Reading a nanobody interface on a Eubacteriales phosphoesterase

An aspartate on a strand of the target, a phosphoesterase from Eubacteriales, lies at the centre of this site, with aliphatic, aromatic and charged side chains of the starting nanobody gathered around it. Every structure and binding effect described here is a computational prediction, and none has been measured.

Target sequence: MLRIIVMSDSHKNFDNVLKIVEKHNDADLFLHLGDGEHDFEDVMALYPDKNYDHVCGNCDFYSLAPAFNLIKADGKRIFFTHGHIYHVKFGIKELLYAAQGRGADIVLYGHTHNSYIEYIDGMHVVNPGSCSGMGGSATYAIIDITKAGVVPIIVKL

Starting nanobody: QLQLVETGGGLVKPGGSLRLSCVVSGFTVYDYGMAWVRQAPGKELEWVSTIHAEFDIIYYEDSVRGRFTISTDNAKNTLYLQMSSLKPEDTAVYYCARTRRNLRSVDRDDGPWGQGTQVTVSS

Here is the predicted structure of the unmutated complex.
Amino acid sequence: MLRIIVMSDSHKNFDNVLKIVEKHNDADLFLHLGDGEHDFEDVMALYPDKNYDHVCGNCDFYSLAPAFNLIKADGKRIFFTHGHIYHVKFGIKELLYAAQGRGADIVLYGHTHNSYIEYIDGMHVVNPGSCSGMGGSATYAIIDITKAGVVPIIVKL
Amino acid sequence: QLQLVETGGGLVKPGGSLRLSCVVSGFTVYDYGMAWVRQAPGKELEWVSTIHAEFDIIYYEDSVRGRFTISTDNAKNTLYLQMSSLKPEDTAVYYCARTRRNLRSVDRDDGPWGQGTQVTVSS
Repeated sequence: MLRIIVMSDSHKNFDNVLKIVEKHNDADLFLHLGDGEHDFEDVMALYPDKNYDHVCGNCDFYSLAPAFNLIKADGKRIFFTHGHIYHVKFGIKELLYAAQGRGADIVLYGHTHNSYIEYIDGMHVVNPGSCSGMGGSATYAIIDITKAGVVPIIVKL
Repeated sequence: QLQLVETGGGLVKPGGSLRLSCVVSGFTVYDYGMAWVRQAPGKELEWVSTIHAEFDIIYYEDSVRGRFTISTDNAKNTLYLQMSSLKPEDTAVYYCARTRRNLRSVDRDDGPWGQGTQVTVSS
């Protein structure tokens, strides 16, 4: 079993990013989906021996991170992006087309600040929501890859 | 004790190819982010490429994308950089490192580092 922690849109709330990483100290991979690159990098500096990756959001100026990536974990292909380049605030059709063309099993996006889990066309589509706490509730996602399949969960801070 | 040893550098003409190797002891390359970085004479360290083999995470700096290929051989605990279409601006000492913070950049305090291998691209 492999556990991935997915967060997004931390918007300068370093403390919430830190809390997530410390709570899941033994997770296999931490992903940040954009609009909080500095928050994530600051936590990486404190816990440098964990596995991290991230993509840039529309608010991450001068970022060296790509706008999307495709990785593999335990035989599953994971397509992840902030989602602004796929216009996800207006619907996810563009996102799903891009992910399906890349053979994704799991699709992760942010930007909308709205948590979401759905299984569509053979793909687990997950938005962790925003971990910033602006608007009253901070969320993130846990993705467990098991022999029985992929189990996504939204978690409230 | 952690140790990284780079080999495979040399003198090559523009358009040529080289394969750099980094033999690692003290940890398993499969489990960590591993990077190639380079330093041209009188220049700062420049990140070149990163791989995390467990997650199939691979990144390239824009100037080398399409010309260089990073890979690992888990049985030999070895990191590789296959370089092709080499240009004079690729001339540098090339180092491998275990990346600790950011998979797409380098910090001088990252490490451990190897001793480096010289690549010279010249007519």

Numbering is sequential along each chain and follows no antibody scheme. The aspartate is target Asp53. At the start, binder Ile57 and Leu103 rest against it, Tyr59 hydrogen bonds to it, and Arg104 forms a salt bridge with it. Each step makes one or more mutations in the running best, the most favoured binder so far.

Q: What would you expect Arg101Ile with Ser105Tyr, both in CDR3, to do to binding?

A: They are predicted to weaken it greatly, so the starting design stays. Binder Arg101 only brushes target Met44 and Ala45, and Ser105 has no lasting contact, yet the variant cannot be placed on the target with confidence. Those sparse contacts do not explain the loss, and neither mutation can be blamed alone.

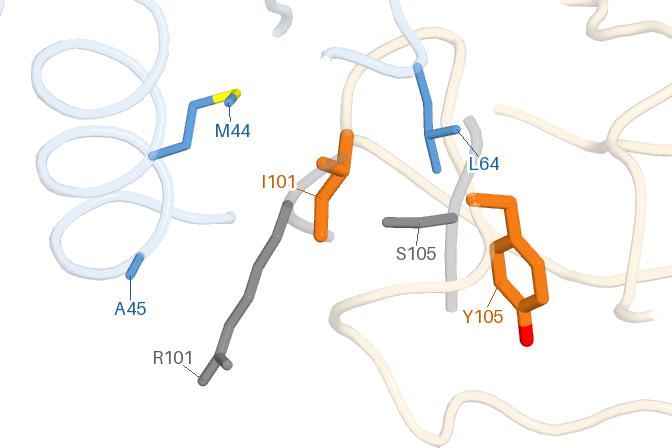
Arg101Ile and Ser105Tyr near target Met44, Ala45 and Leu64, with old side chains gray, new ones orange and target residues blue. In every panel, a dashed line is a polar contact in that particular model; only those that persist from model to model count as bonds in the text.

Q: Is Arg101Gly tolerated without loss of affinity?

A: Yes, and predicted affinity even improves greatly, making this the running best. Where the arginine grazes the target, Gly101 forms a backbone-to-backbone hydrogen bond with target Pro48. Glycine's small size and flexibility probably let the loop approach more closely. The gain comes even though binder Arg104 loses its hydrogen bond to the backbone of target His54.

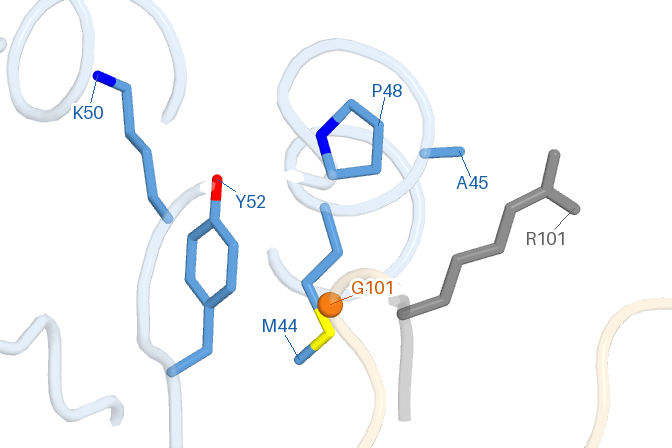
Arg101Gly with target Met44, Ala45, Pro48, Lys50 and Tyr52.

Q: Would Thr28Asn in CDR1 with Thr99Ile in CDR3 strengthen the binder's grip?

A: Yes, modelled binding strengthens, and both mutations are carried forward. Neither position holds a steady contact with the target before or after, and binder His52 stops packing against target Asn51. The contacts do not account for the gain, which could come from either mutation or both.

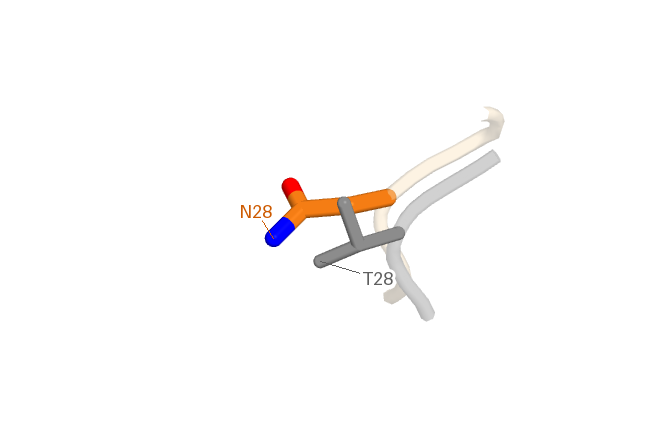
Thr28Asn, with no target residue near enough to draw.

Q: Is binding impaired by Glu54Ala in CDR2?

A: No, it is predicted to stay about the same, and the running best keeps Glu54. The glutamate skims target Leu2 and Lys72, while alanine skims Lys72 and Ala73. The acidic side chain seems to contribute little on balance.

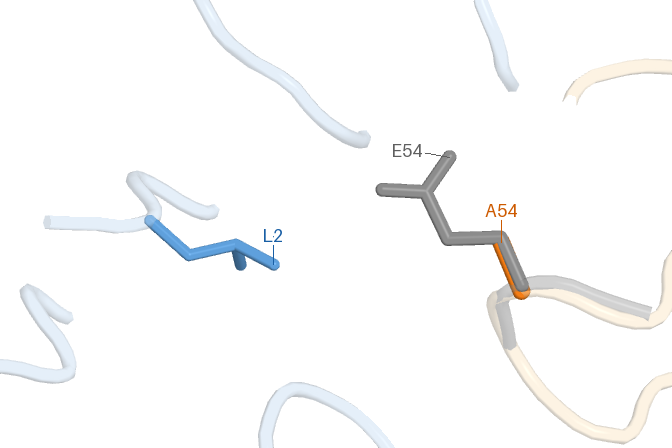
Glu54Ala beside target Leu2.

Q: Does Asn102Asp in CDR3 favour or disfavour binding?

A: It strongly disfavours predicted binding and is dropped. Binder Asn102 lightly touches Glu41 and Met44 on a target helix, and with aspartate no reliable complex emerges. Since the two side chains have almost the same shape, a plausible cause is the new negative charge near target Glu41.

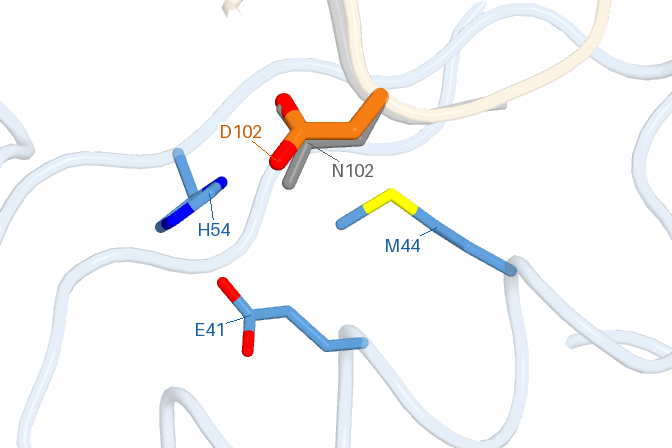
Asn102Asp laid onto the earlier design's pose, with target Glu41, Met44 and His54.

Q: Put plainly, does Arg100His in CDR3 help or harm binding?

A: It harms computed binding, so Arg100 stays. The arginine lies against target Pro48 and forms a salt bridge with Asp49 in the same loop. Histidine keeps the proline contact but loses the bridge, presumably because it is shorter and mostly uncharged. This suggests that the charge pair adds something beyond packing.

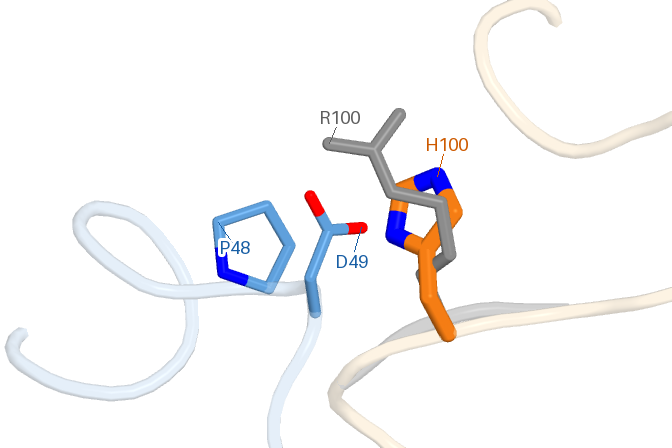
Arg100His with target Pro48 and Asp49.

Q: What effect, if any, would you expect from Arg100Leu with Gly101Trp?

A: The prediction is much weaker binding, and the pair is set aside. The variant has no dependable bound arrangement. Leucine cannot replace the salt bridge to target Asp49, and tryptophan may crowd the spot where the glycine backbone meets target Pro48. This step cannot separate the two effects.

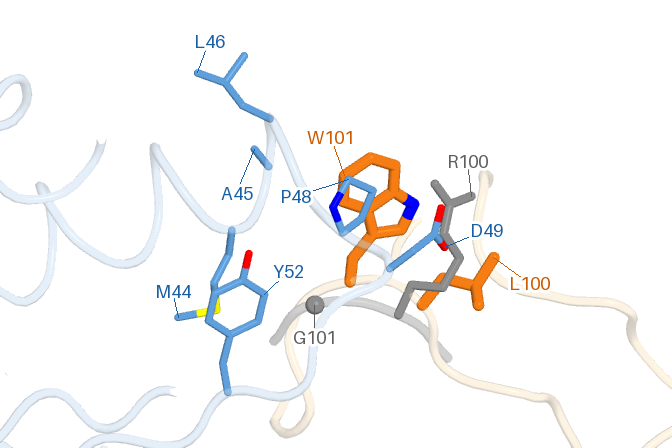
Arg100Leu and Gly101Trp laid onto the earlier pose, with target residues including Met44, Pro48, Asp49 and Tyr52.

Q: Can the binder take Phe55His in CDR2 without losing affinity?

A: No, predicted affinity falls sharply, and Phe55 stays. Its ring nestles among target Leu2, Asp28, Leu29, Asn51 and Ala73, while its backbone hydrogen bonds to that of target Lys72. With histidine, the binder's placement becomes uncertain. A smaller, more polar ring probably suits the leucines and alanine of this patch poorly.

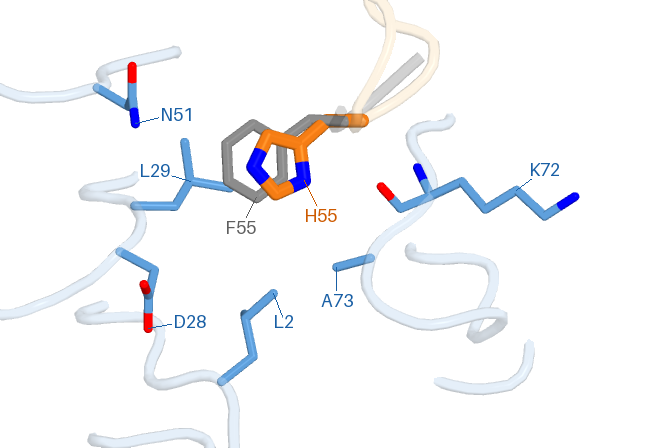
Phe55His laid onto the earlier pose, with target Leu2, Asp28, Leu29, Asn51, Lys72 and Ala73.

Q: Would Leu103Val in CDR3 tighten the grip on the target?

A: No, the modelled grip is far weaker, and leucine is retained. In the running best, binder Leu103 no longer rests on target Asp53 and only grazes target Tyr52. Even so, the shorter valine leaves no convincing complex. So slight a contact does not explain the loss, though leucine may help shape its own loop.

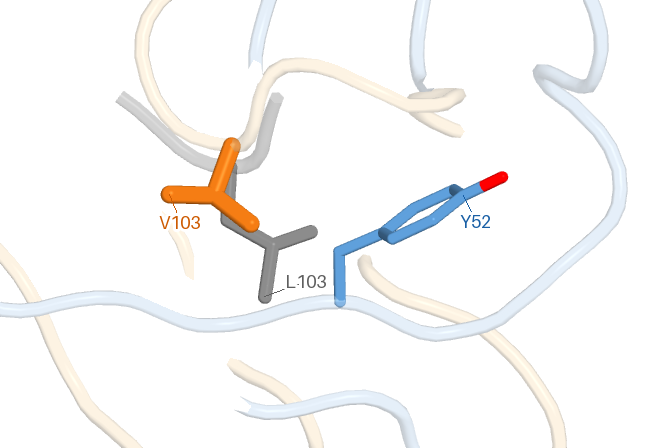
Leu103Val laid onto the earlier pose, beside target Tyr52.

Q: Is binding impaired by Gly101Arg with Asn102Thr?

A: Yes, it is predicted to be severely impaired, and neither mutation is kept. Binder Gly101 bonds to the backbone of target Pro48, and Asn102 brushes target Glu41 and Met44, but the variant's contacts cannot be read reliably. Restoring arginine reverses an earlier large gain and may account for much of the drop, so the effect of threonine remains unknown.

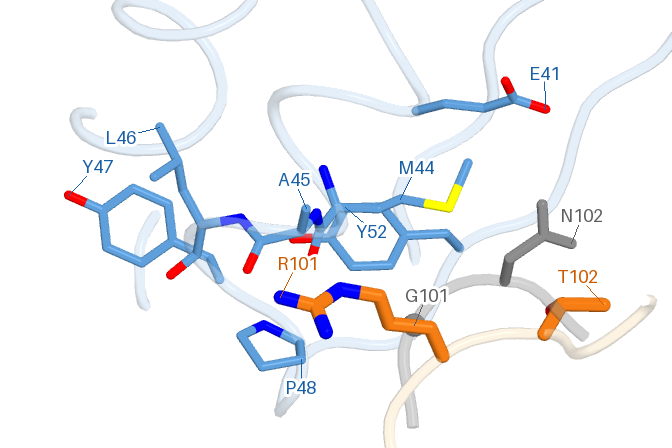
Gly101Arg and Asn102Thr laid onto the earlier pose, with target residues including Glu41, Met44, Ala45 and Pro48.

Q: Does Ile57Asn in CDR2 work for or against binding?

A: It works strongly against predicted binding, so Ile57 remains. The isoleucine packs against Asp53 and Ile71 on the target's strands, whereas the asparagine variant finds no clear seat. Asparagine is not much smaller, but its polar amide is probably a poor partner for the hydrocarbon side chain of target Ile71.

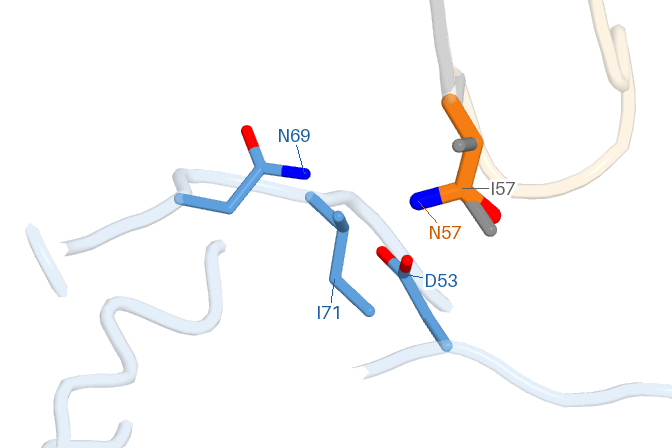
Ile57Asn laid onto the earlier pose, with target Asp53, Asn69 and Ile71.

Q: In plain terms, does Phe55Met help or harm?

A: It greatly harms computed binding and is discarded. Methionine is hydrophobic, yet it gives no trustworthy fit to the patch around target Leu2, Leu29 and Ala73. Taken with the histidine result, this suggests that the site needs phenylalanine's combination of size, flatness and nonpolar surface.

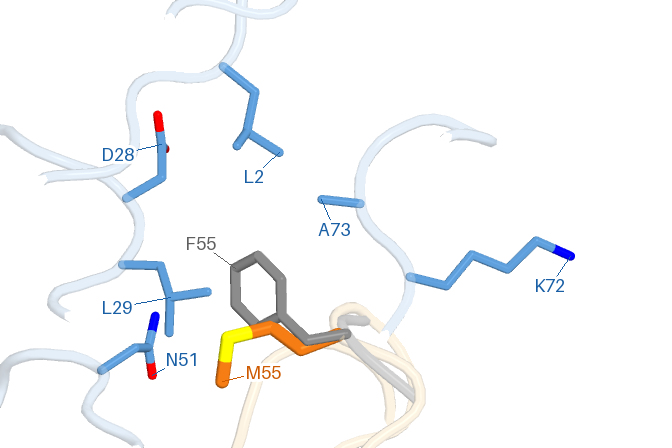
Phe55Met laid onto the earlier pose, with target Leu2, Asp28, Leu29, Asn51, Lys72 and Ala73.

Q: What would you expect Ile57Thr to do to binding strength?

A: It is predicted to weaken it greatly, and the running best is unchanged. Threonine branches as isoleucine does, but it is shorter and carries a hydroxyl, and the complex is again unresolved. Both replacements at binder position 57 point to a need for nonpolar bulk against target Ile71.

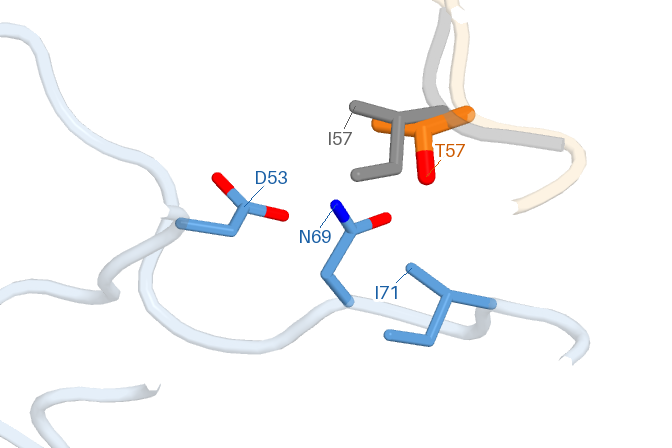
Ile57Thr laid onto the earlier pose, with target Asp53, Asn69 and Ile71.

Q: Is Leu103Ile tolerated with affinity intact?

A: No, much of the predicted affinity is lost, and Leu103 stays. Isoleucine matches leucine in size and hydrophobicity, yet the variant has no well-defined position on the target. The faint contact with target Tyr52 again offers no explanation. Valine and isoleucine both branch next to the backbone, which may conflict with the shape this loop needs.

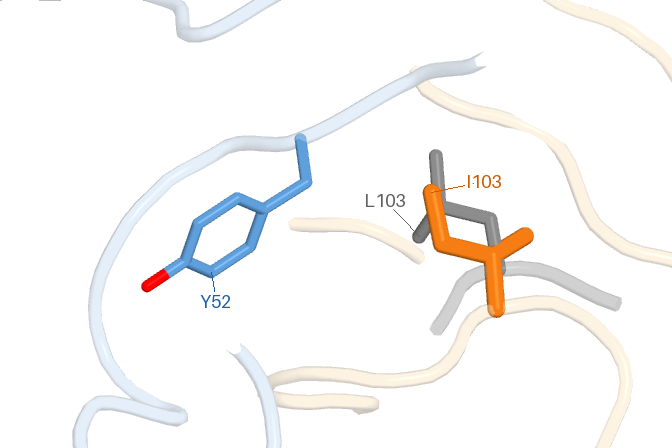
Leu103Ile laid onto the earlier pose, beside target Tyr52.

Q: Would Arg104Tyr in CDR3 give the binder a firmer hold?

A: No, the modelled hold is far weaker, so arginine is kept. In the running best, binder Arg104 hydrogen bonds to the backbone of target Leu64 and lies against Leu64 and Ala65. Tyrosine instead hydrogen bonds to target Asp53 and the His54 backbone, and packs against His54, Ala65 and Pro66. Binder His52 also regains its packing with target Asn51. These reasonable-looking contacts do not explain the loss, although arginine's positive charge may matter on such an acidic surface.

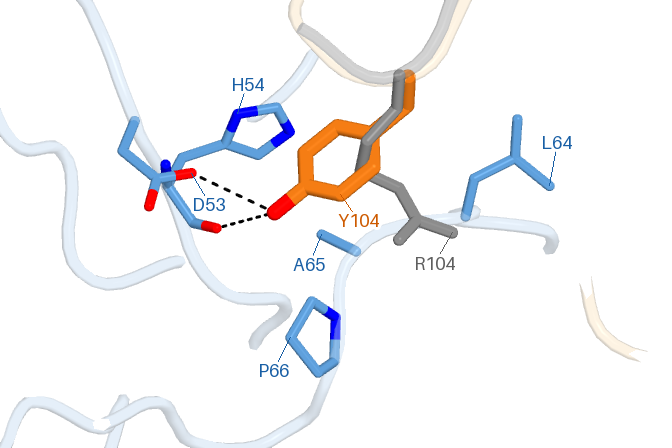
Arg104Tyr with target Asp53, His54, Leu64, Ala65 and Pro66.

Q: Is binding impaired by Phe55His combined with Arg100Tyr?

A: Yes, predicted binding is heavily impaired, and the pair is dropped. No credible complex remains once the binder gives up both the phenyl ring beside target Leu2 and Leu29 and the charge facing target Asp49. Phe55His causes a large loss by itself, so all we learn about tyrosine is that it does not rescue that loss.

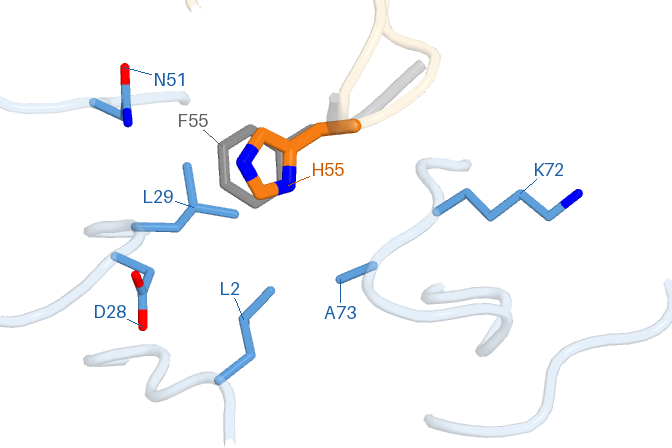
Phe55His laid onto the earlier pose, with target Leu2, Asp28, Leu29, Asn51, Lys72 and Ala73.

Q: Does Glu54Arg favour or disfavour binding to the target?

A: It favours predicted binding and joins the running best. Binder Glu54 only skims target Leu2 and Lys72, whereas arginine forms a salt bridge with target Asp28. Because removing the negative charge with alanine changes little, the benefit probably comes from the new charge pair.

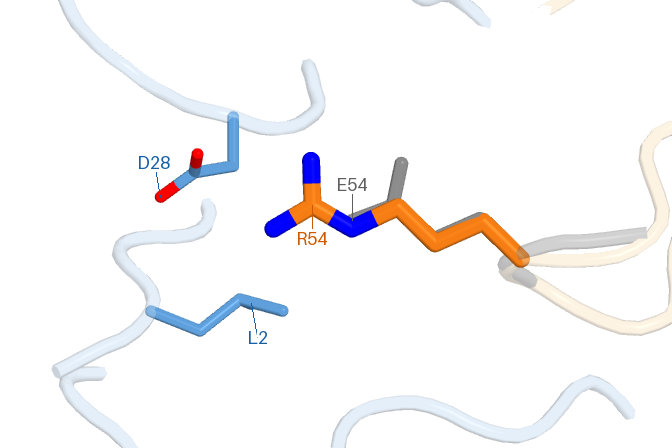
Glu54Arg with target Leu2 and Asp28.

The best design overall carries Thr28Asn, Glu54Arg, Thr99Ile and Arg101Gly. It is predicted to bind far better than the start, and its interface is modelled with confidence.

Final nanobody: QLQLVETGGGLVKPGGSLRLSCVVSGFNVYDYGMAWVRQAPGKELEWVSTIHARFDIIYYEDSVRGRFTISTDNAKNTLYLQMSSLKPEDTAVYYCARIRGNLRSVDRDDGPWGQGTQVTVSS

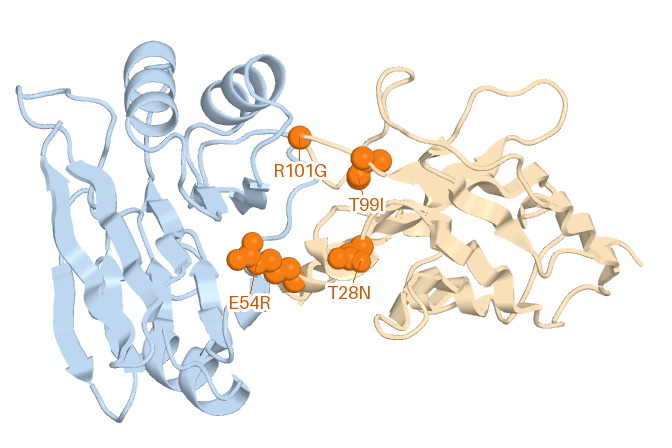
The whole final complex, with the target pale blue, the binder pale orange and the side chains that differ from the start as orange spheres.

In CDR2, the predictions favour a nonpolar core with polar contacts around it. Binder Phe55 covers the patch around target Leu2, Leu29 and Ala73, Ile57 meets target Ile71, and Arg54 pairs with target Asp28. Binder His52 hydrogen bonds to target Asn51, and Tyr59 to target Asp53 and Asn69, though no step tests alternatives to either.

In CDR3, they favour arginine at 100 to pair with target Asp49, and glycine at 101 to meet the backbone of target Pro48. They also favour arginine at 104, which in the final model hydrogen bonds to target His54 and the Leu64 backbone and rests on Ala65. Binder Asn102 and Leu103 are worth keeping despite their light contacts, while Ile99 and the CDR1 residue Asn28 are supported only as a pair.

The predictions argue against histidine or methionine at binder position 55, small polar side chains at 57, bulk at 101, aspartate at 102, branching next to the backbone at 103, and giving up the positive charge at 100 or 104.